# Designing a minibinder for a bacterial cupin domain protein

The target is a bacterial cupin domain protein.

Target sequence: METQVFKAQEKESKTFDGGPARGVTGRILIGRETGAENFCMRLFELAPEGHTPSHTHDWEHEIFFHEGQGEILANGTWTPVAKGSVAFVPGGVPHQIRNTGTAPLTFVCLVPKGAPEL

Starting binder sequence: NHHRREGYSGKEMKIFNNQVNYSMYELQAYMYKNRIPHTRKDLDELEEVVEDRIEDIMAEYPGDEDEMWEKVYELIEILEPEVEEEDRRRR

Modelled complex:
Amino acid sequence: METQVFKAQEKESKTFDGGPARGVTGRILIGRETGAENFCMRLFELAPEGHTPSHTHDWEHEIFFHEGQGEILANGTWTPVAKGSVAFVPGGVPHQIRNTGTAPLTFVCLVPKGAPEL
Amino acid sequence: NHHRREGYSGKEMKIFNNQVNYSMYELQAYMYKNRIPHTRKDLDELEEVVEDRIEDIMAEYPGDEDEMWEKVYELIEILEPEVEEEDRRRR
């Protein structure tokens, strides 16, 4: 098994835009298809005024905000996030991310093996 | 699926993809929560079922995306026990 290096944009995207979500694009960067055994790394982009579903899941999230401005709902409070922000969402904690800026909000999100990759 | 989505407009295809994507994510979350093992092949087969059902929903409620979403939520609730039953058969 060899080291793999590629651009994020080479991975197919999926959209979540309607019902509980608005303006969400996601990509699996590294996961089961890559041969990863412990984590799945996803890249998300929220369009302006976009938001993820409000979710509570049994798995944790590790999040790095790469670009843009937004807020994360955690512990009943919307907390500002921007380039360089990090967030840890424990399993079982309700959360939602929204874009409060005028440019795309992009973030990397890691979840454990077995959780939905996308 | 070759019968209906082959004639979808760009807007219809976007709605279809969003509803399939959401459904598959929620079903995977359900399998994770309930410790239901699944392979890539299992997910591909489930996705075909979801695609067929979403096409039926879209045909029943043309132009009514809100009603479509209500039916998508009901579909997920119907499919959740079915993925558990299928897992038991494989064990």
């Amino acid at each position: 098994m060899e080291t793999q290096v590629f651009k994020a944009q080479e991975k197919e995207s999926k959209t979540f835009d309607g019902g509980p979500a608005r303006g969400v694009t996601g990509r699996i960067l590294i996961g089961r298809e890559t041969g990863a055994e412990n984590f799945c790394m996803r890249l998300f982009e929220l369009a302006p005024e976009g938001h993820t579903p409000s979710h509570t899941h049994d798995w944790e999230h590790e999040i790095f905000f790469h670009e843009g401005q937004g807020e994360i709902l955690a512990n009943g409070t919307w907390t500002p996030v921007a380039k360089g922000s990090v967030a840890f969402v424990p399993g079982g904690v309700p959360h939602q991310i929204r874009n409060t800026g005028t440019a795309p909000l992009t973030f990397v999100c890691l979840v454990p093996k077995g959780a939905p990759e996308l | 699926n070759h019968h209906r989505r082959e004639g979808y407009s760009g807007k219809e295809m976007k709605i279809f993809n969003n509803q399939v994507n959401y459904s598959m994510y929620e079903l995977q979350a359900y399998m994770y929560k309930n410790r239901i093992p699944h392979t890539r092949k299992d997910l591909d087969e489930l996705e075909e079922v979801v695609e067929d059902r979403i096409e039926d929903i879209m045909a029943e409620y043309p132009g009514d995306e809100d009603e479509m979403w209500e039916k998508v939520y009901e579909l997920i609730e119907i499919l959740e026990p079915e993925v558990e039953e299928e897992d038991r058969r494989r064990r």

However plausible, the structures and binding effects described here are computed predictions, not measurements.

## 1. R4H/N18D

What happens when the starting binder takes R4H in a loop and N18D in helix 1?

The predicted effect is positive, and this design becomes the parent sequence, the best so far and the base for further swaps. Binder position 4 has no lasting contact with the target in either form. Like the asparagine before it, D18 hydrogen-bonds to target T15 and the backbone of target D17, and rests against D17. It also brings a negative charge near that acidic residue, so the contacts do not explain the gain.

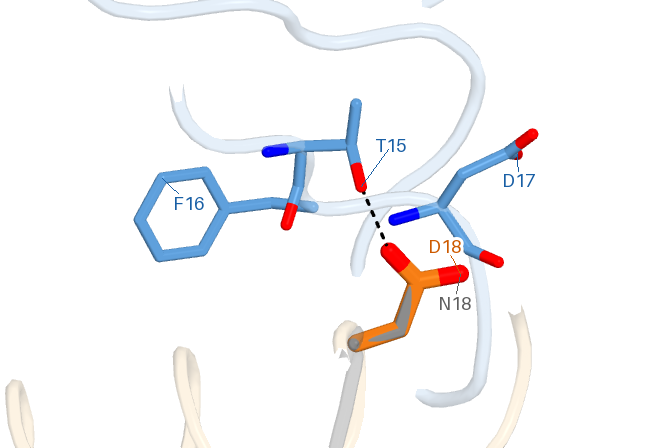
N18D near target T15, F16 and D17, with the old side chain in gray, the new one in orange and target residues in blue. In every panel, a dashed line is a polar contact in that particular model; the text goes by what most predictions agree on, which may be fewer bonds.

## 2. D18N

Does it matter if D18N restores the asparagine while H4 stays?

This reversal is predicted to be harmful, so the parent sequence keeps D18. N18 still lies against target D17 and bonds to its backbone, but the hydrogen bond to target T15 disappears. The single swap shows that aspartate is favored in this background. A carboxylate may be the better acceptor for T15, although asparagine manages that bond in the starting binder.

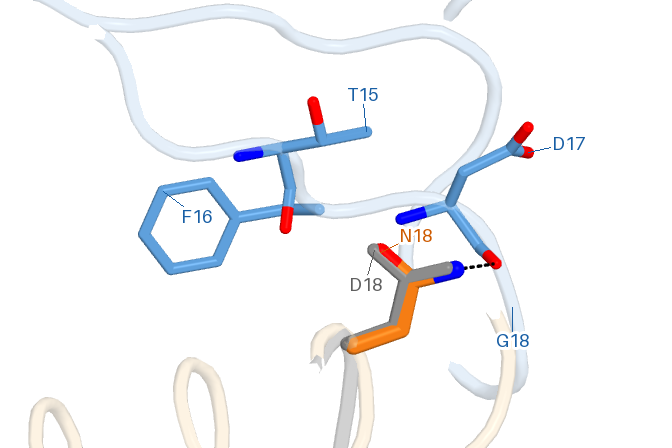
D18N beside target T15, F16, D17 and G18.

## 3. K33R

How does the binder respond to K33R, which trades one positive side chain for another late in helix 1?

The swap has a negative predicted effect and is dropped. Lysine only grazes target D58, and arginine does no more. Its guanidinium group could in principle pair with that acid, but no salt bridge forms, and the contacts leave the decline unexplained.

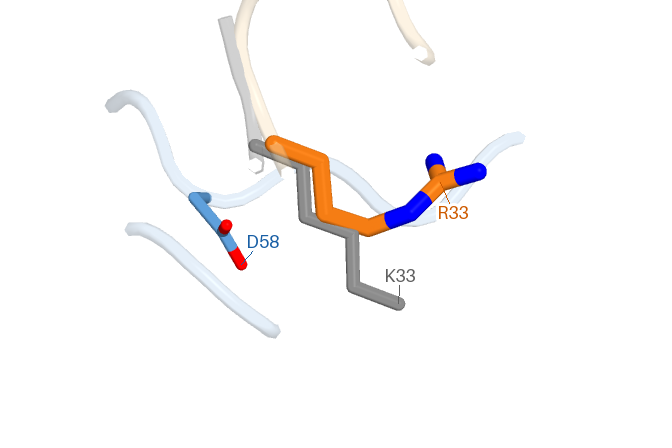
K33R with target D58.

## 4. K33D

What if K33D reverses the charge at the same position?

The swap is predicted to be helpful and joins the parent sequence. Where lysine hardly reaches target D58, aspartate sits against it and hydrogen-bonds to its backbone and to target H57. Binder Y32 also gains contact with D58. The short side chain seems to place acceptors where this target loop can use them, which may outweigh the repulsion between the two aspartates.

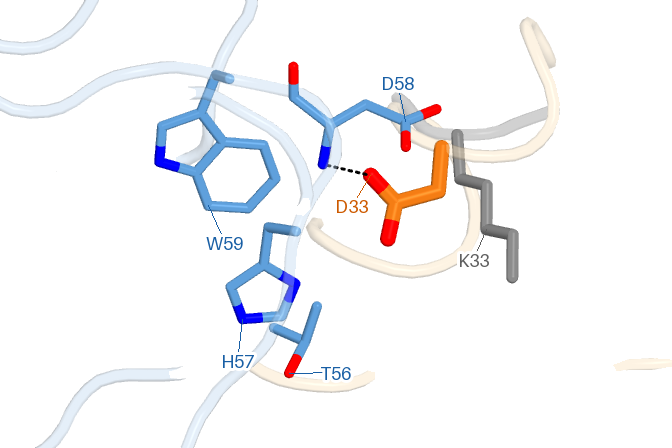
K33D alongside target T56, H57, D58 and W59.

## 5. Y22M/R35K

What comes of pairing Y22M in helix 1 with R35K in the following loop?

The predicted effect is strongly negative, and neither swap is kept. In the parent sequence, Y22 lies against target P20, while R35 only brushes target D58. The new design cannot be placed reliably on the target. Aromatic rings stack well on proline, so losing the tyrosine is a plausible cause, but the two swaps are not tested separately.

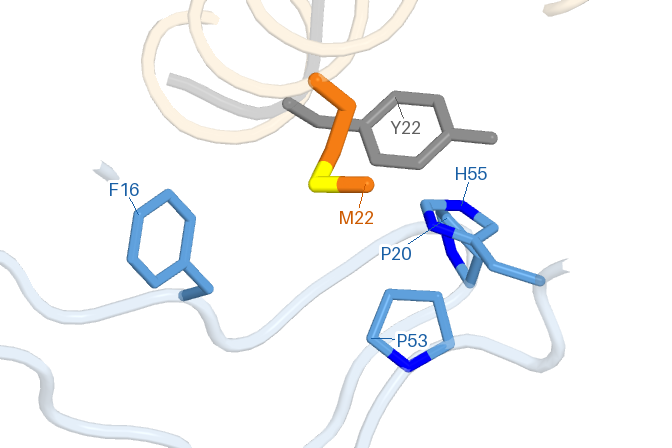
Y22M among target F16, P20, P53 and H55.

## 6. P81E

Does P81E, in helix 3, make a difference?

It does: the predicted effect is positive, and E81 is carried forward. Neither proline nor glutamate holds a steady contact with the target here. Elsewhere, binder R40 now comes near target R32, a meeting of like charges that offers no obvious benefit. The explanation may lie within the binder, since proline lacks the backbone NH used in helical hydrogen bonds and glutamate could make helix 3 more regular.

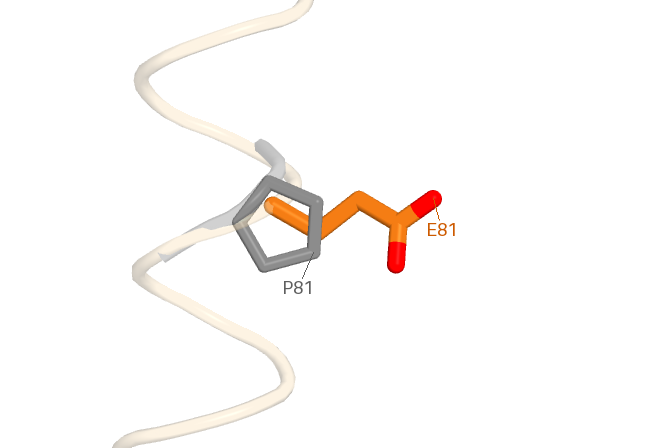
P81E, with no target residue close enough to be drawn.

## 7. R40M

What follows when R40M puts an uncharged side chain into helix 2?

R40M is predicted to be very harmful, and the arginine stays. Its proximity to target R32 suggests a repulsion that methionine would relieve, yet the design loses any dependable binding arrangement. The contacts do not account for this. R40 might support the binder's own fold.

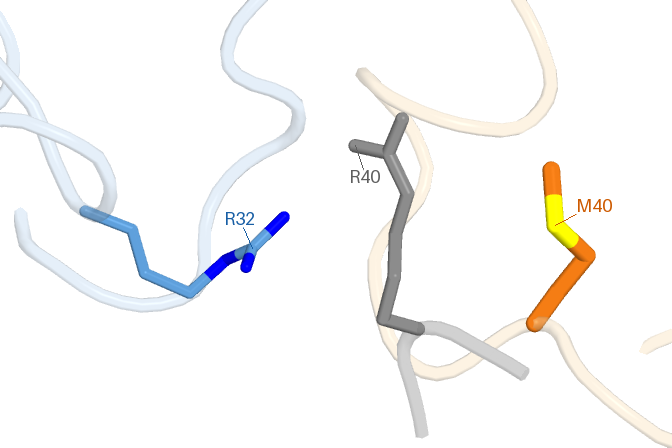
R40M laid onto the parent sequence's pose, near target R32.

## 8. Y32M

How does Y32M, a flexible chain in place of a helix 1 ring, fare?

Its predicted effect is negative, leaving the parent sequence unchanged. Tyrosine spans target D58, W59, G114 and A115, whereas methionine reaches only W59 and G114. Next door, binder D33 exchanges its packing against target D58 for contact with W59. The broad ring probably bridges these two target loops better than a narrow chain can.

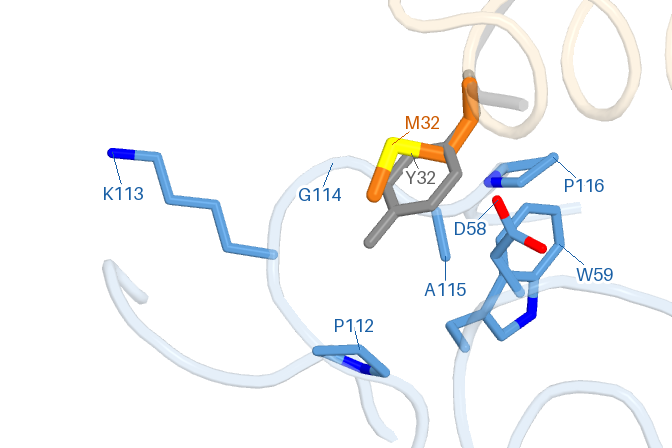
Y32M with target D58, W59 and the stretch from P112 to P116.

## 9. N21R

What does N21R do in the middle of helix 1?

This swap is predicted to be harmful and is set aside. Arginine preserves what asparagine does, touching target K14 and F16 and hydrogen-bonding to the backbone of target T15. However, binder D18 loses its own bond to T15. The longer side chain may disturb its neighbor one helical turn away, a reason to look beyond the swapped residue.

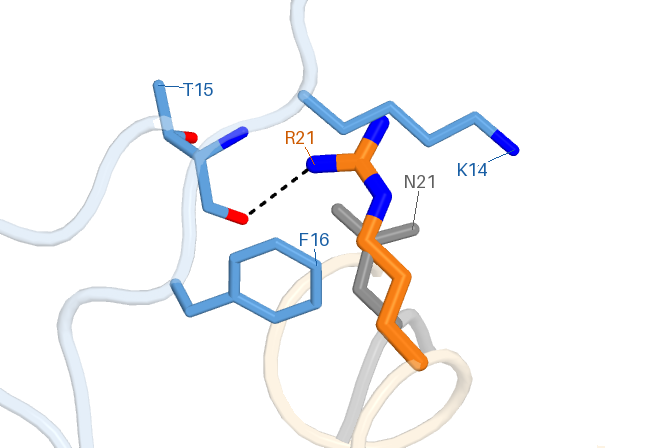
N21R next to target K14, T15 and F16.

## 10. Y22W

What is the result of enlarging a helix 1 ring with Y22W?

The predicted effect is negative, so Y22 remains. In the current parent sequence, tyrosine rests on target P20 and P53. Tryptophan keeps both and adds target H55, so lost contact is not the explanation. Its bulk may fit less comfortably near H55, which binder Y25 and E26 also use.

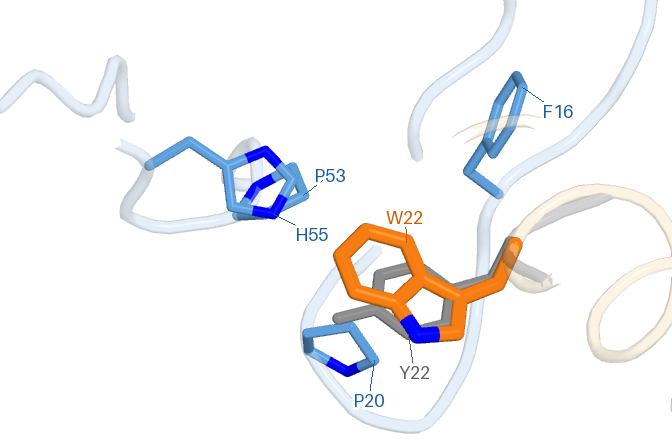
Y22W with target F16, P20, P53 and H55.

## 11. W69S

How does the design change when W69S puts a small polar residue in helix 3?

The swap is predicted to be severely harmful and goes no further. W69 covers target G18, G19 and P20, and with serine no convincing complex emerges. Glycines leave their backbone open to a flat ring, so tryptophan likely gives this loop a surface that serine is too small to supply.

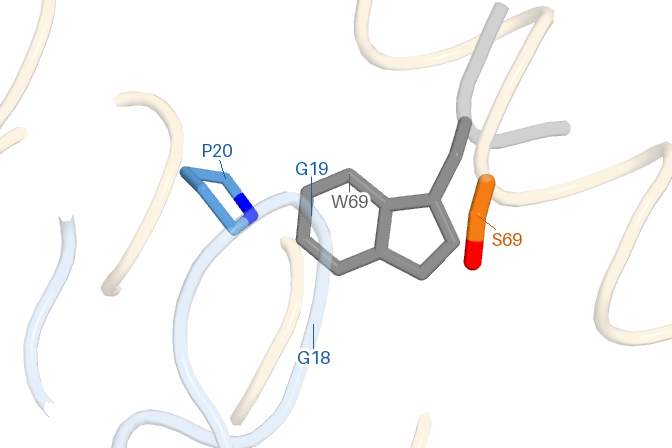
W69S by target G18, G19 and P20.

## 12. N21Y/E65T

What about N21Y in helix 1 together with E65T in helix 3?

Together they have a large negative predicted effect, and the parent sequence stands. N21 fits against target K14 and F16 and bonds to the T15 backbone, while binder E65 merely skims target G18. The variant's position is too uncertain for new contacts to be read. Tyrosine may crowd the target strand, though E65T could also contribute.

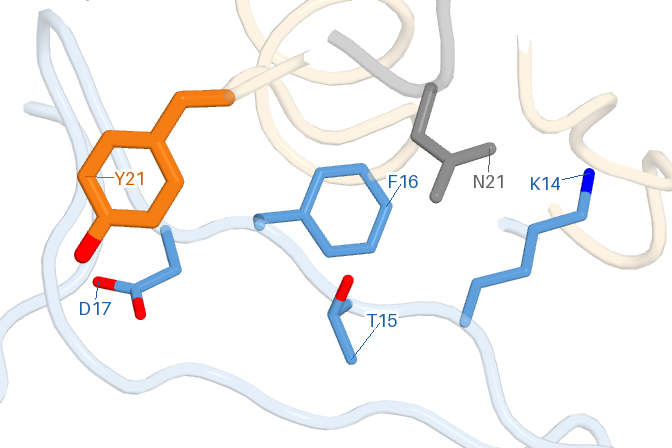
N21Y laid onto the parent sequence's pose, with target K14, T15, F16 and D17.

## 13. Y25W/W69T

Where does the binder end up with Y25W in helix 1 and W69T in helix 3?

The pair is predicted to be very harmful and is discarded. Y25 contacts target H55, P116 and L118, but W25 meets target F16 and P53 instead. T69 has no stable contact to replace tryptophan's cover of target G18, G19 and P20.

Binder K14 and D18 also lose their bonds to the backbone of target D17, and K14 stops packing against it, while binder Y32 gains target P116. This suggests a shifted interface, for which neither swap alone can be blamed.

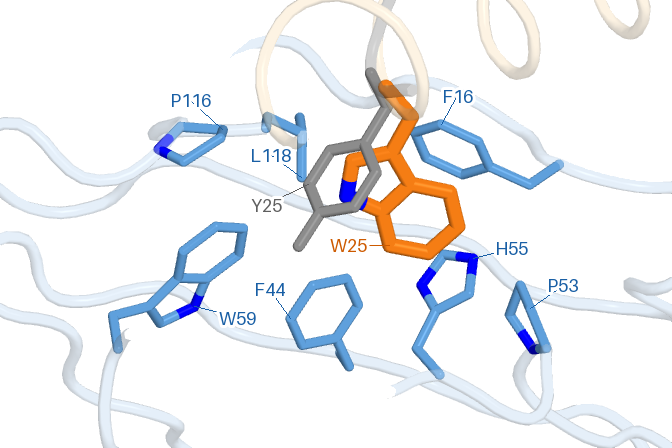
Y25W amid target residues including F16, P53, H55, P116 and L118.

## 14. R40Y

How does an aromatic residue do in helix 2, with R40Y?

The predicted effect is sharply negative, and R40 is retained. As with methionine, removing the charge near target R32 leaves no trustworthy placement of the binder. Two quite different neutral side chains now give the same result, suggesting that arginine has a role its target contacts do not reveal.

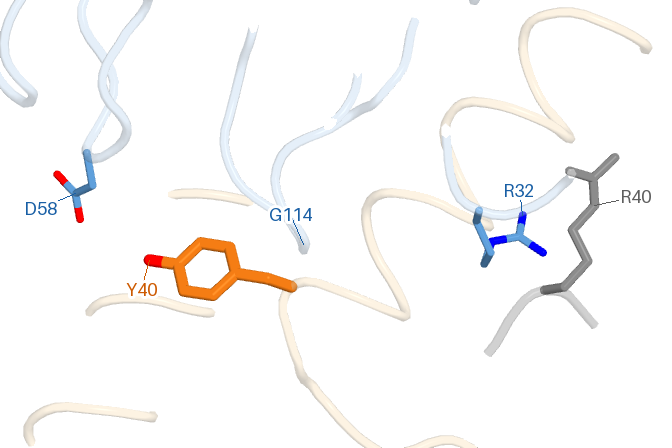
R40Y laid onto the parent sequence's pose, with target R32, D58 and G114.

## 15. K14S/D33N

What happens when K14S/D33N removes a charge from each end of helix 1?

The combination is predicted to be highly harmful, so both swaps are left behind. Binder K14 lies against target D17, forming a salt bridge with it and a hydrogen bond to its backbone. Serine keeps none of this. N33 still touches target D58 and bonds to its backbone, but loses the aspartate's hydrogen bond and packing with target H57. Binder D18 gains contact with target F16, apparently too little to offset losses at both ends.

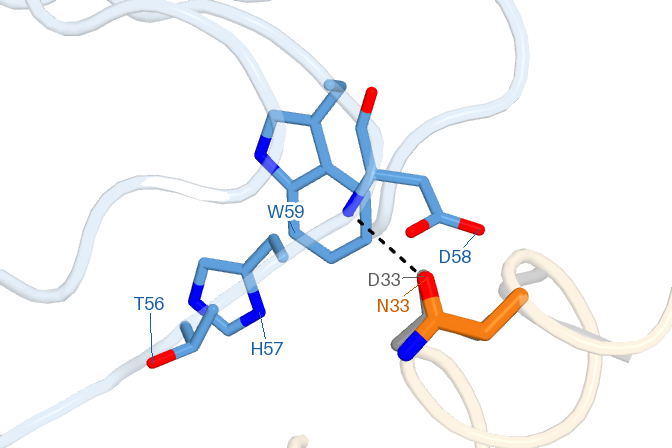
D33N facing target T56, H57, D58 and W59.

## 16. K14S/D18N

And if K14S is paired with D18N, one turn along helix 1?

This pair is predicted to be harmless, but with no clear gain the parent sequence stays as it is. S14 again gives up lysine's contacts with target D17. N18 keeps the hydrogen bonds to target T15 and the D17 backbone, and still rests on D17 without bringing a like charge.

D18N alone is unfavorable in design 2, so the two positions appear coupled. Perhaps binder K14 offsets the repulsion between binder D18 and target D17, and matters less once position 18 is neutral.

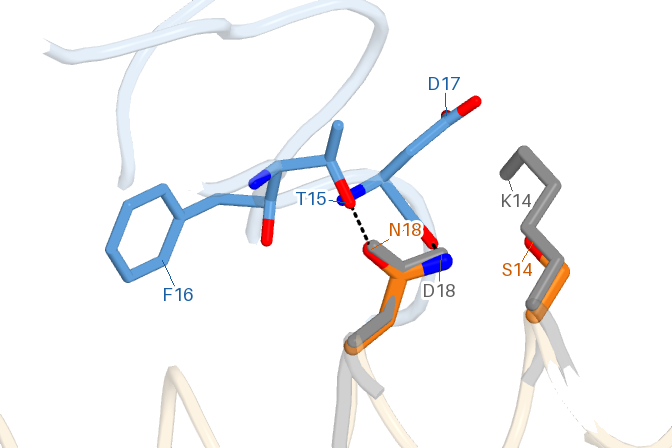
K14S/D18N near target T15, F16 and D17.

## 17. Y25Q

What does Y25Q, an amide in place of a helix 1 ring, mean for the binder?

The predicted effect is strongly negative, and the tyrosine is kept. Y25 nestles against target H55, P116 and L118, whereas the glutamine design has no well-defined bound position. This largely nonpolar patch probably suits a flat ring better than a flexible polar chain.

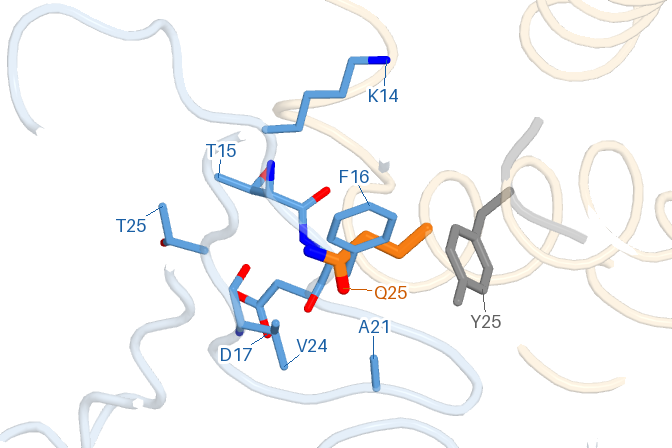
Y25Q laid onto the parent sequence's pose, with target residues including K14, T15, F16 and D17.

## What the predictions favor for this target

The best binder is design 6, which carries R4H/N18D/K33D/P81E. Relative to the start, the predicted effect is strongly positive, and the interface is modelled with confidence.

Final binder sequence: NHHHREGYSGKEMKIFNDQVNYSMYELQAYMYDNRIPHTRKDLDELEEVVEDRIEDIMAEYPGDEDEMWEKVYELIEILEEEVEEEDRRRR

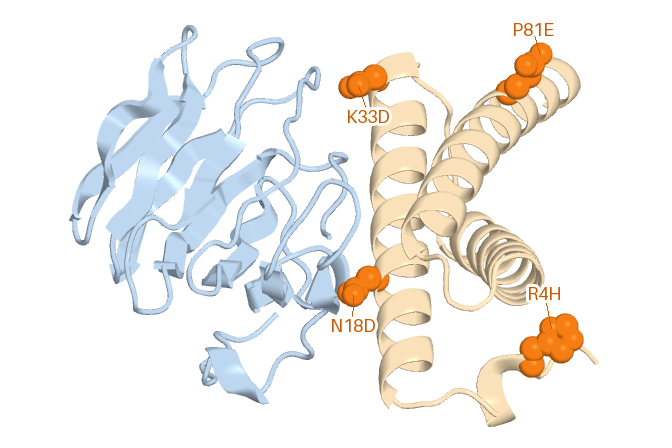
The whole final complex, with the target in pale blue, the binder in pale orange and the side chains that differ from the start as orange spheres.

The predictions favor an aromatic face laid across the target's loops. On binder helix 1, Y22 meets target P20 and P53, Y25 meets target H55, P116 and L118, and Y32 bridges the target's W59 and G114 loops. From helix 3, W69 covers target G18 to P20, with binder Y73 also on P20. Binder E26, Q28 and A29 contact target H55, P116 and W59 respectively, although these three and Y73 are never varied.

Around that face, short hydrogen-bonding side chains do best: binder D18 and N21 along target K14 to D17, and binder D33 at target H57 and D58. Binder K14 and R35 form salt bridges with target D17 and D58, possibly easing the repulsion from the binder's aspartates. The predictions also prefer arginine at binder position 40 and glutamate over proline at 81, for reasons the contacts do not show.

They weigh against shrinking or enlarging the tested aromatic residues, adding bulk at binder position 21, placing a long positive side chain at 33, or neutralizing 40. Ring fit and well-placed hydrogen bonds appear to be better guides to predicted binding here than extra contact or simple charge matching.